Mutating a minibinder against 5-hydroxyisourate hydrolase

The target is 5-hydroxyisourate hydrolase, an enzyme of uric acid breakdown, from a bacterium of the Terrabacteria group.

Its sequence, which may cover only one domain, is: MADGRPTISTHVLDLATGDPAVGVDVALFRLADDGTPELVSELQTDDDGRIRDLLDGDELSPGEYQLAFDVGGYADEPDAFFQSAALALRISDAGRSYHVPLLLSPYGMSTYRGS

The starting binder, a 73-residue miniprotein, is: HPSHNTLEARMVKSRNPKSGLPVFNITFDLYRAKDGATLHVHVRYEGISEAEARRRMRNIARTLAENFFGPEQ

A model of the two together, with the target as the first chain:
Amino acid sequence: MADGRPTISTHVLDLATGDPAVGVDVALFRLADDGTPELVSELQTDDDGRIRDLLDGDELSPGEYQLAFDVGGYADEPDAFFQSAALALRISDAGRSYHVPLLLSPYGMSTYRGS
Amino acid sequence: HPSHNTLEARMVKSRNPKSGLPVFNITFDLYRAKDGATLHVHVRYEGISEAEARRRMRNIARTLAENFFGPEQ
Repeated sequence: MADGRPTISTHVLDLATGDPAVGVDVALFRLADDGTPELVSELQTDDDGRIRDLLDGDELSPGEYQLAFDVGGYADEPDAFFQSAALALRISDAGRSYHVPLLLSPYGMSTYRGS
Repeated sequence: HPSHNTLEARMVKSRNPKSGLPVFNITFDLYRAKDGATLHVHVRYEGISEAEARRRMRNIARTLAENFFGPEQ
């Protein structure tokens, strides 16, 4: 459950349509002490373009995370330029949640830290 | 510096001289008062109606505000 428990969330907005990007595959990894990425979850954005709990019920811990978006799978175009986006996140305060949205267009991507 | 969150959205209508189609360049500038962060977004649409361009502009503005500003304290 994500209610009240600190977590990591995202939202994908499709700037080409002005609508949420539904069904985007997103993977969250946490780096082990030796730097090896360990899979935490692999989820899809919902009908509102959101993943509300990328920890998939687990508790947030401090650490280095990687957040990867399969934008190529979403674009469903034979010559789509962007195939993926990956963000490295450093989380030191596990007592709060982190919202990390993605703005997606055919020739540009942006991310920012939400509230 | 503003003391509250602000969002400004601006549309510039033009025409692609090769295609003859309408072009809409839309920019969004957000300022988040709690930490002074800014977000700038630009989209370009060609060959859609002005009504559709304005619909996309409104949807994007609302979504950016929801995600960037979050709930007010």

The site on the target combines strands and loops from both ends of its chain. One part runs from H11 through L13 and L15 to a turn around A16, T17, G18 and D19. Another includes H99, P101, L103 and the tail from Y112 to S115, and R50 adds a positive charge. The binder meets this surface mainly with its helix and third strand, while its second strand and the following loop reach the target's tail.

All structures and outcomes described here are computed predictions, and none has been tested in the laboratory. Every mutation is in the binder, and each variant is compared with the working design, meaning the best one so far.

What happens with Y45V, in the binder's third strand? It is predicted to be damaging. Y45 hydrogen-bonds to the backbone of target L15 and rests against target L15 and A16, whereas with valine the binder cannot be placed reliably. Valine suits a strand, but it is short and has no hydroxyl, so it probably cannot reach this loop as tyrosine does. The starting sequence remains the working design.

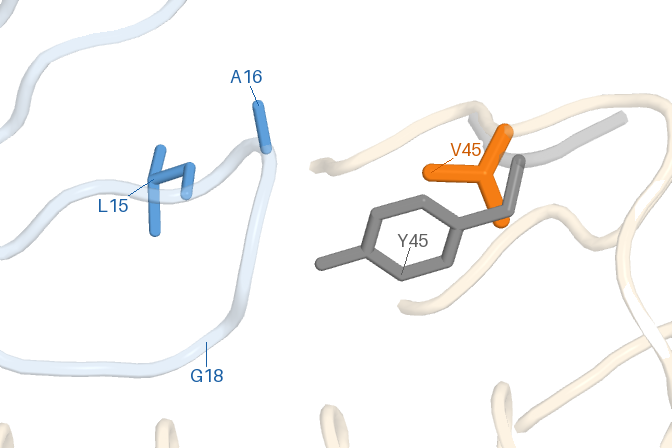
Y45V beside target L15, A16 and G18, with the old side chain in gray, the new one in orange and target residues in blue. These views use one predicted model apiece and draw its polar contacts as dashes; the discussion ignores those that don't recur across predictions.

How does Y45H fare at the same position? The modelled interaction gets weaker, and again no trustworthy arrangement of the complex emerges. Histidine has a ring and can form hydrogen bonds, but it is shorter and more polar than tyrosine. Taken with valine, this suggests that meeting the backbone of target L15 takes tyrosine's full length. Y45 stays.

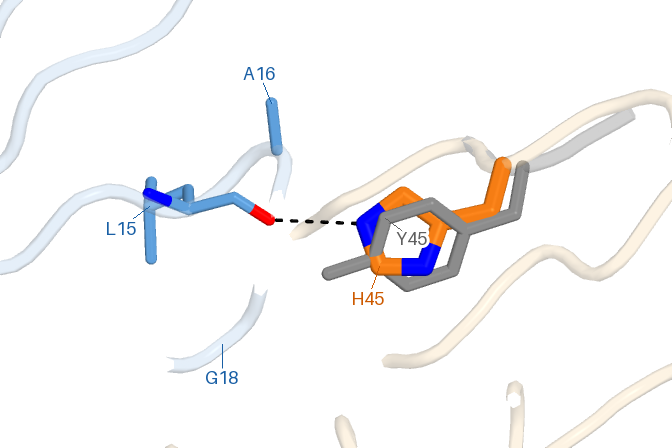
Y45H with target residues L15, A16 and G18.

What does L39V do, earlier in that strand? It is expected to hurt. Binder L39 lies against the ring of target Y112, while the valine variant is docked too uncertainly for its contacts to be read. Valine is also hydrophobic, but being a carbon shorter it may leave a gap beside the ring. Leucine is retained.

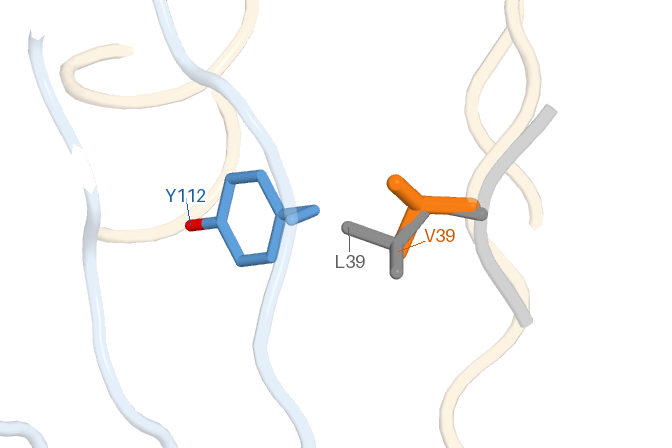
L39V next to target Y112.

What is the effect of N59S, in the binder's helix? It is predicted to be advantageous. N59 hydrogen-bonds to target D19, and serine bonds instead to the backbone of target G18. A short side chain has little freedom to lose on binding, and glycine leaves its backbone accessible, which may let the helix sit more snugly against the turn. N59S enters the working design.

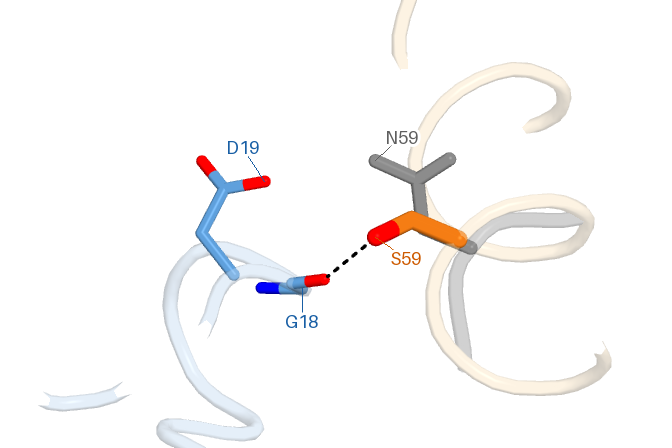
N59S alongside target G18 and D19.

How does the complex respond to L39K? This mutation is predicted to destabilize it greatly. Lysine keeps leucine's contact with target Y112 and adds a hydrogen bond to target S110, and the backbone of binder F69 gains one to target S115. These gains do not explain the outcome. One possibility is that partly burying a charge in a hydrophobic spot costs more than the new bonds repay. L39K is dropped.

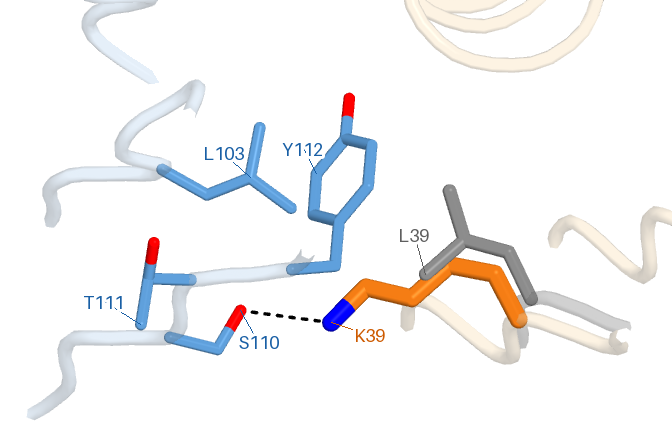
L39K among target L103, S110, T111 and Y112.

What about L64F, in the helix? This variant is predicted to bind much more weakly. In the working design L64 touches target L103, and phenylalanine touches both L103 and Y112. The contacts alone give no reason for the decline, though the larger, more rigid ring may crowd the space between helix and target. Position 64 remains leucine.

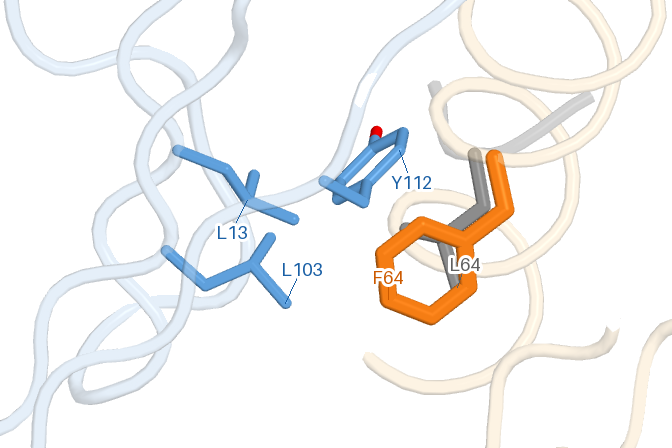
L64F with target L13, L103 and Y112.

What follows from N67Y, a turn further along the helix? It is predicted to be severely damaging. N67 nestles among target H11, H99, P101 and Y112, hydrogen-bonds to target H11, R50 and H99, and makes a backbone-to-backbone bond with target S115. With tyrosine, the binder finds no dependable placement. The ring is probably too large for a polar pocket that asparagine already fills, and the mutation is set aside.

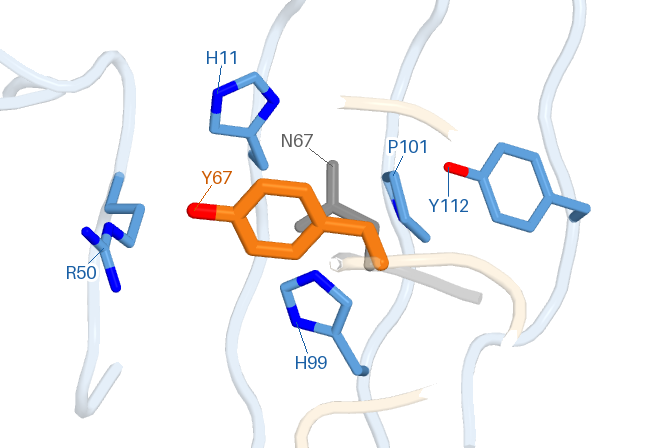
N67Y amid target H11, R50, H99, P101 and Y112.

And what does N67D do there? It is predicted to stabilize the complex. Aspartate has nearly the shape of asparagine and preserves the packing, the hydrogen bonds to target H11 and H99, and the backbone bond to target S115. The hydrogen bond to target R50 becomes a salt bridge, so the gain plausibly comes from adding a complementary charge without disturbing the fit. N67D joins N59S in the working design.

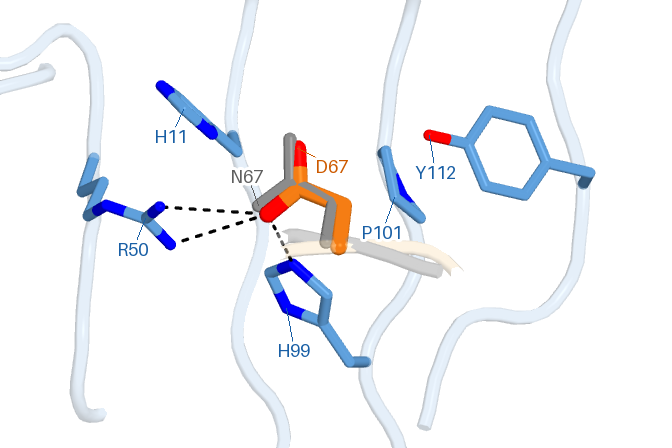
N67D with target H11, R50, H99, P101 and Y112.

How does F28Y, in the second strand, turn out? The modelled interaction gets weaker. Neither residue makes a lasting contact with the target, so the interface offers no explanation. The added hydroxyl might sit poorly within the binder's own fold, but that is conjecture. F28 is kept.

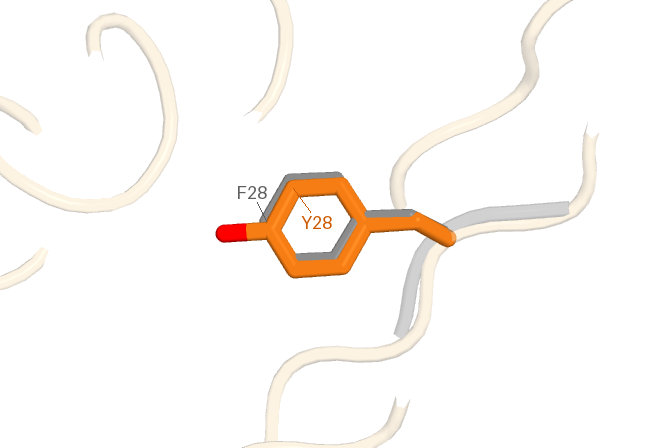
F28Y, with no target residue near enough to be drawn.

What happens when D67K puts a lysine in the helix? It is expected to hurt badly. Aspartate pairs with target R50 and bonds to target H11 and H99, whereas the lysine variant yields no reliable complex. A long, positive side chain would probably both overfill the pocket and repel R50. The residues tried here point to a preference for a compact polar group, ideally a negative one. D67 stays.

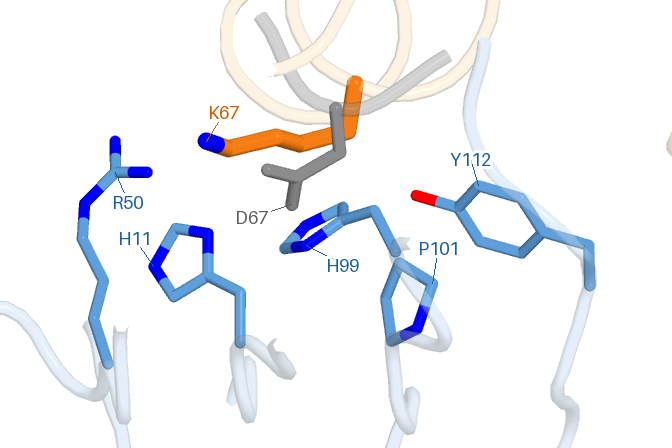
D67K in relation to target H11, R50, H99, P101 and Y112.

What comes of F68L, at the neighbouring position? It is predicted to be tolerated, with no clear change. Like phenylalanine, leucine leans on target Y112 and hydrogen-bonds through its backbone to target S115, although binder D67 loses its own contact with Y112. A sizeable hydrophobic side chain seems sufficient here, aromatic or not. With nothing gained, the working design keeps F68.

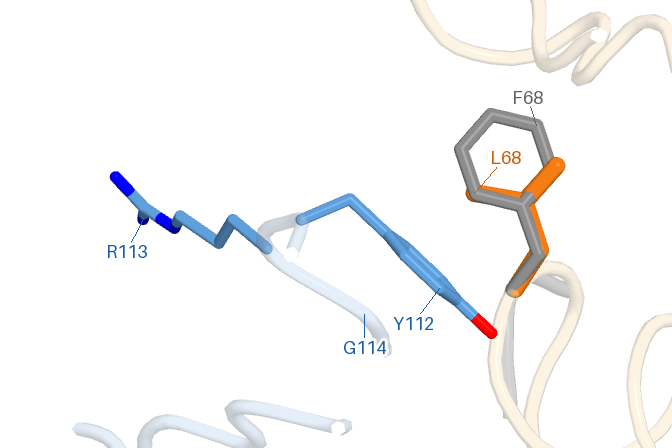
F68L near target Y112, R113 and G114.

How does L39A affect the design? It is predicted to destabilize the complex severely. Alanine removes most of the side chain that meets target Y112, and the binder's position becomes uncertain. The penalty is greater than it was for valine, as would be expected if reach matters. Since lysine has reach and also fares poorly, the position appears to need both length and hydrophobic character. L39 remains.

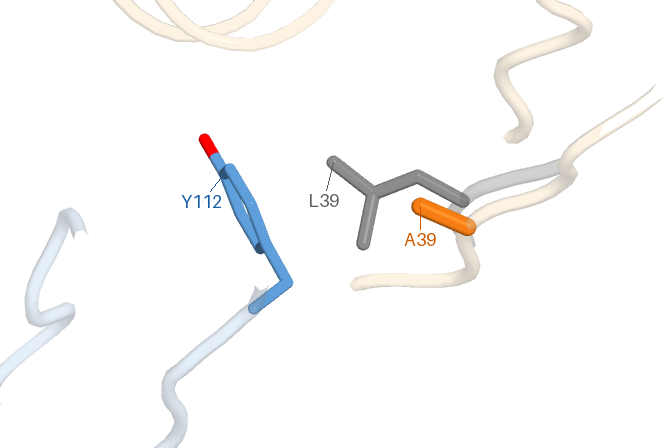
L39A beside target Y112.

What is the result of T63H, in the helix? The variant is predicted to bind more tightly. In the working design T63 contacts target H11 and L13, and histidine keeps both while extending to target P20. Elsewhere, binder R32 loses a hydrogen bond to target S115. Flat rings often sit well against proline, and the broader contact may outweigh that loss. T63H is carried forward with N59S and N67D.

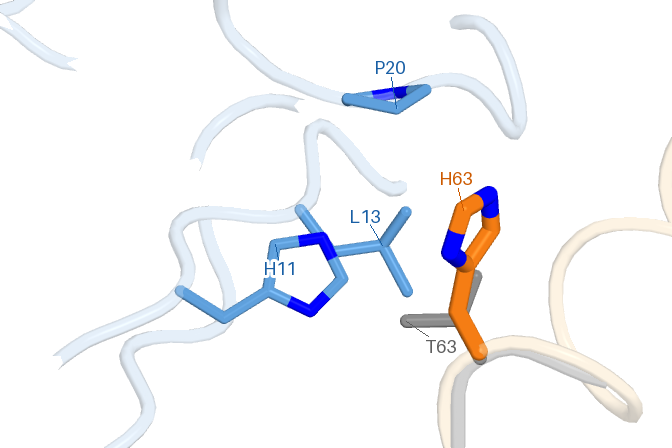
T63H with target H11, L13 and P20.

What does S19T do in a binder loop? The modelled interaction is essentially unchanged. Neither serine nor threonine engages the target consistently, and an extra methyl group away from the interface presumably matters little. The working design retains S19.

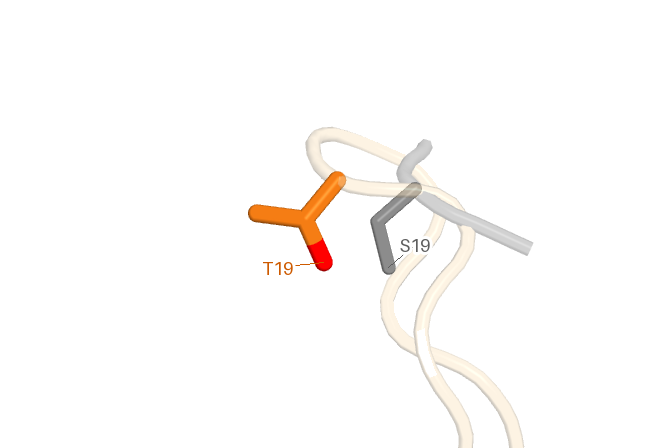
S19T, with no target residue close enough to appear.

How does F69P, at the end of the helix, fare? It is predicted to be highly damaging. The backbone of F69 hydrogen-bonds to target S115, while proline only grazes target G114 and S115. Binder K34 and D67 also lose their bonds to S115, and binder R32 and G70 form new ones with the backbone of G114. Proline lacks an amide hydrogen and constrains the chain, so it probably forces a less favorable hold on the target's tail. F69 stays.

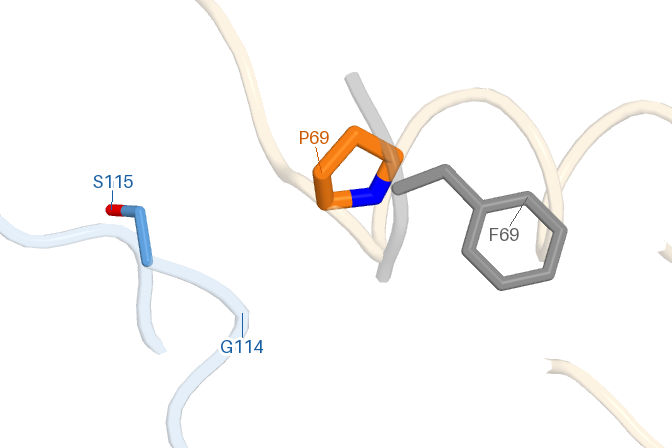
F69P next to target G114 and S115.

What about R56L, earlier in the helix? The modelled interaction gets much weaker. R56 hydrogen-bonds to the backbone of target A16 and lies along target T17 and G18, but leucine keeps only the T17 contact. Binder Y45 also loses touch with target A16, and binder I60 with target G18. Leucine's side chain cannot donate a hydrogen bond, and the wider losses suggest that arginine helps seat the whole turn. R56 is retained.

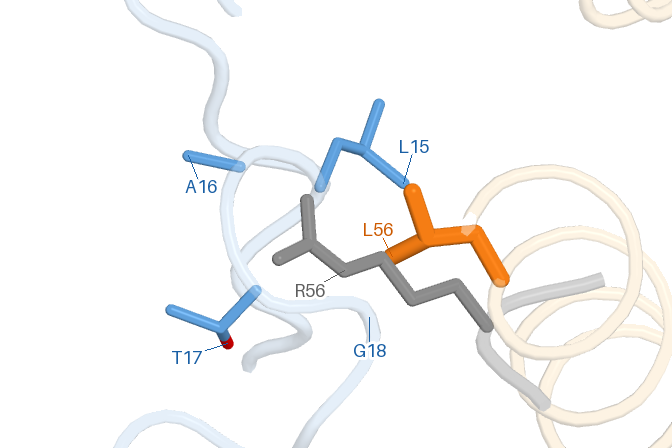
R56L alongside target L15, A16, T17 and G18.

What is the effect of P71V, in the loop after the helix? It is predicted to be tolerated, without benefit. Neither residue has a persistent contact with the target, and proline's rigidity seems unimportant here. The mutation is not adopted.

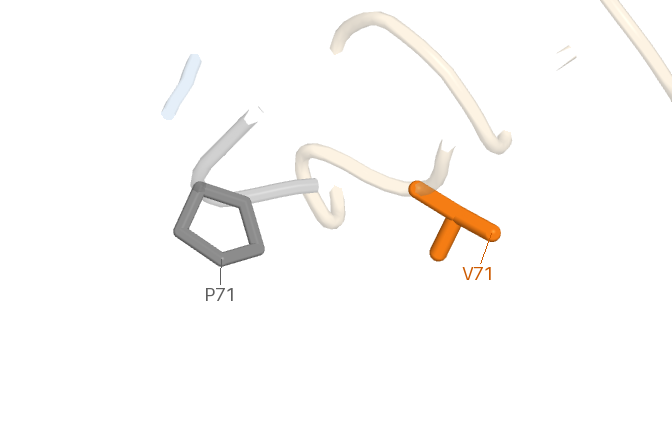
P71V, with the old binder laid onto the new pose and no target residue near enough to be drawn.

How does Q73N, at the binder's C terminus, compare? It is expected neither to help nor to hurt. The mutation shortens an amide side chain by one carbon, and neither version holds on to the target, which probably accounts for the lack of effect. Q73 stays.

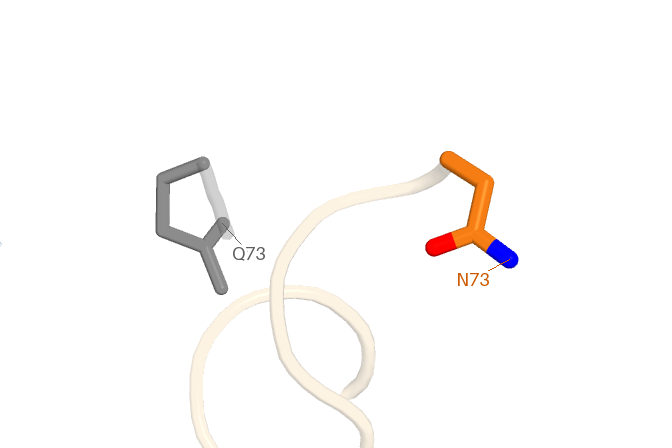
Q73N, with the old binder superimposed on the new pose and no target residue within drawing range.

What happens with M57L, in the helix? The variant is predicted to bind about as tightly as the working design. Although it adjoins binder R56, position 57 makes no sustained target contact with either side chain, and leucine appears to be an adequate hydrophobic substitute for methionine. M57 is kept.

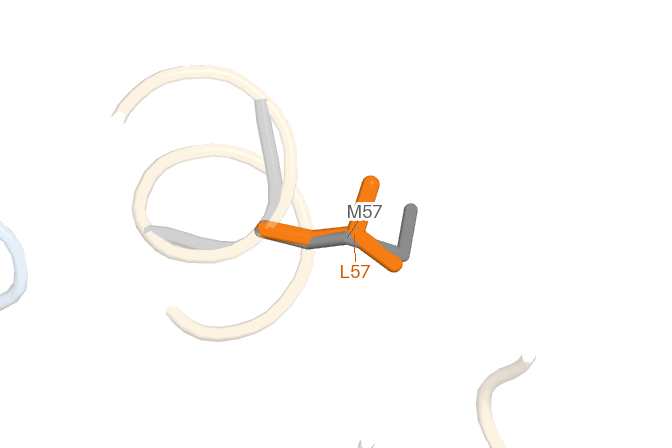
M57L, with no target residue close enough to be shown.

The best design overall carries N59S, T63H and N67D, all on the target-facing side of the helix. It is predicted to bind much more tightly than the starting binder, and its interface is modelled with confidence.

Its sequence is: HPSHNTLEARMVKSRNPKSGLPVFNITFDLYRAKDGATLHVHVRYEGISEAEARRRMRSIARHLAEDFFGPEQ

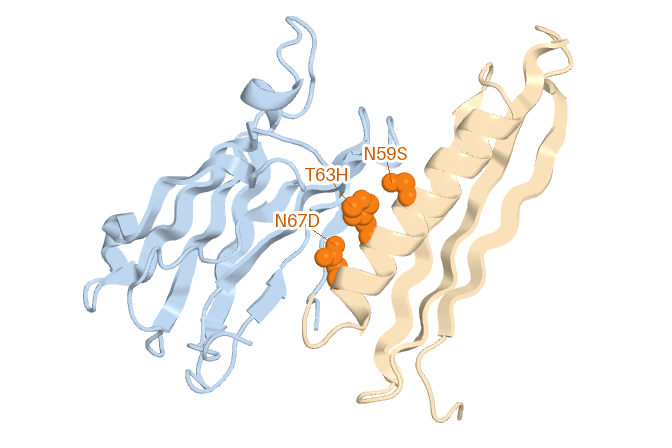
The whole final complex, with the target in pale blue, the binder in pale orange and the side chains changed by N59S, T63H and N67D as orange spheres.

What, then, does this target want from a binder? The predictions favor a compact, negative side chain at binder position 67, where aspartate bonds to target H11 and H99 and pairs with target R50. Along the same helix they favor histidine at 63, spanning target H11, L13 and P20. Around the target's turn they favor hydrogen bonds to the backbone, made by side chains of suitable length: tyrosine at 45 to target L15, arginine at 56 to target A16 and serine at 59 to target G18.

The hydrophobic contacts appear sensitive to size. Leucine is the preferred residue of those tried at binder position 39, against target Y112, and at 64, against target L103, while 68 accepts phenylalanine or leucine. Binder V41, V43 and I60 add further packing, R55 and E66 form salt bridges with target D19 and R50, and binder R32 and K34 bond to the target's tail, though no variant tests these positions.

The predictions argue against shortening binder residue 39 or 45, placing a positive charge at 39 or 67, putting a bulky ring at 64 or 67, trading the arginine at 56 for a hydrophobic residue, and introducing proline at 69, whose backbone bonds to target S115. Away from the interface, the mutations tried bring no predicted gain, and F28Y is expected to hurt. Extra contacts alone are a poor guide, since the favored side chains are those whose size and chemistry match the patch of target they face.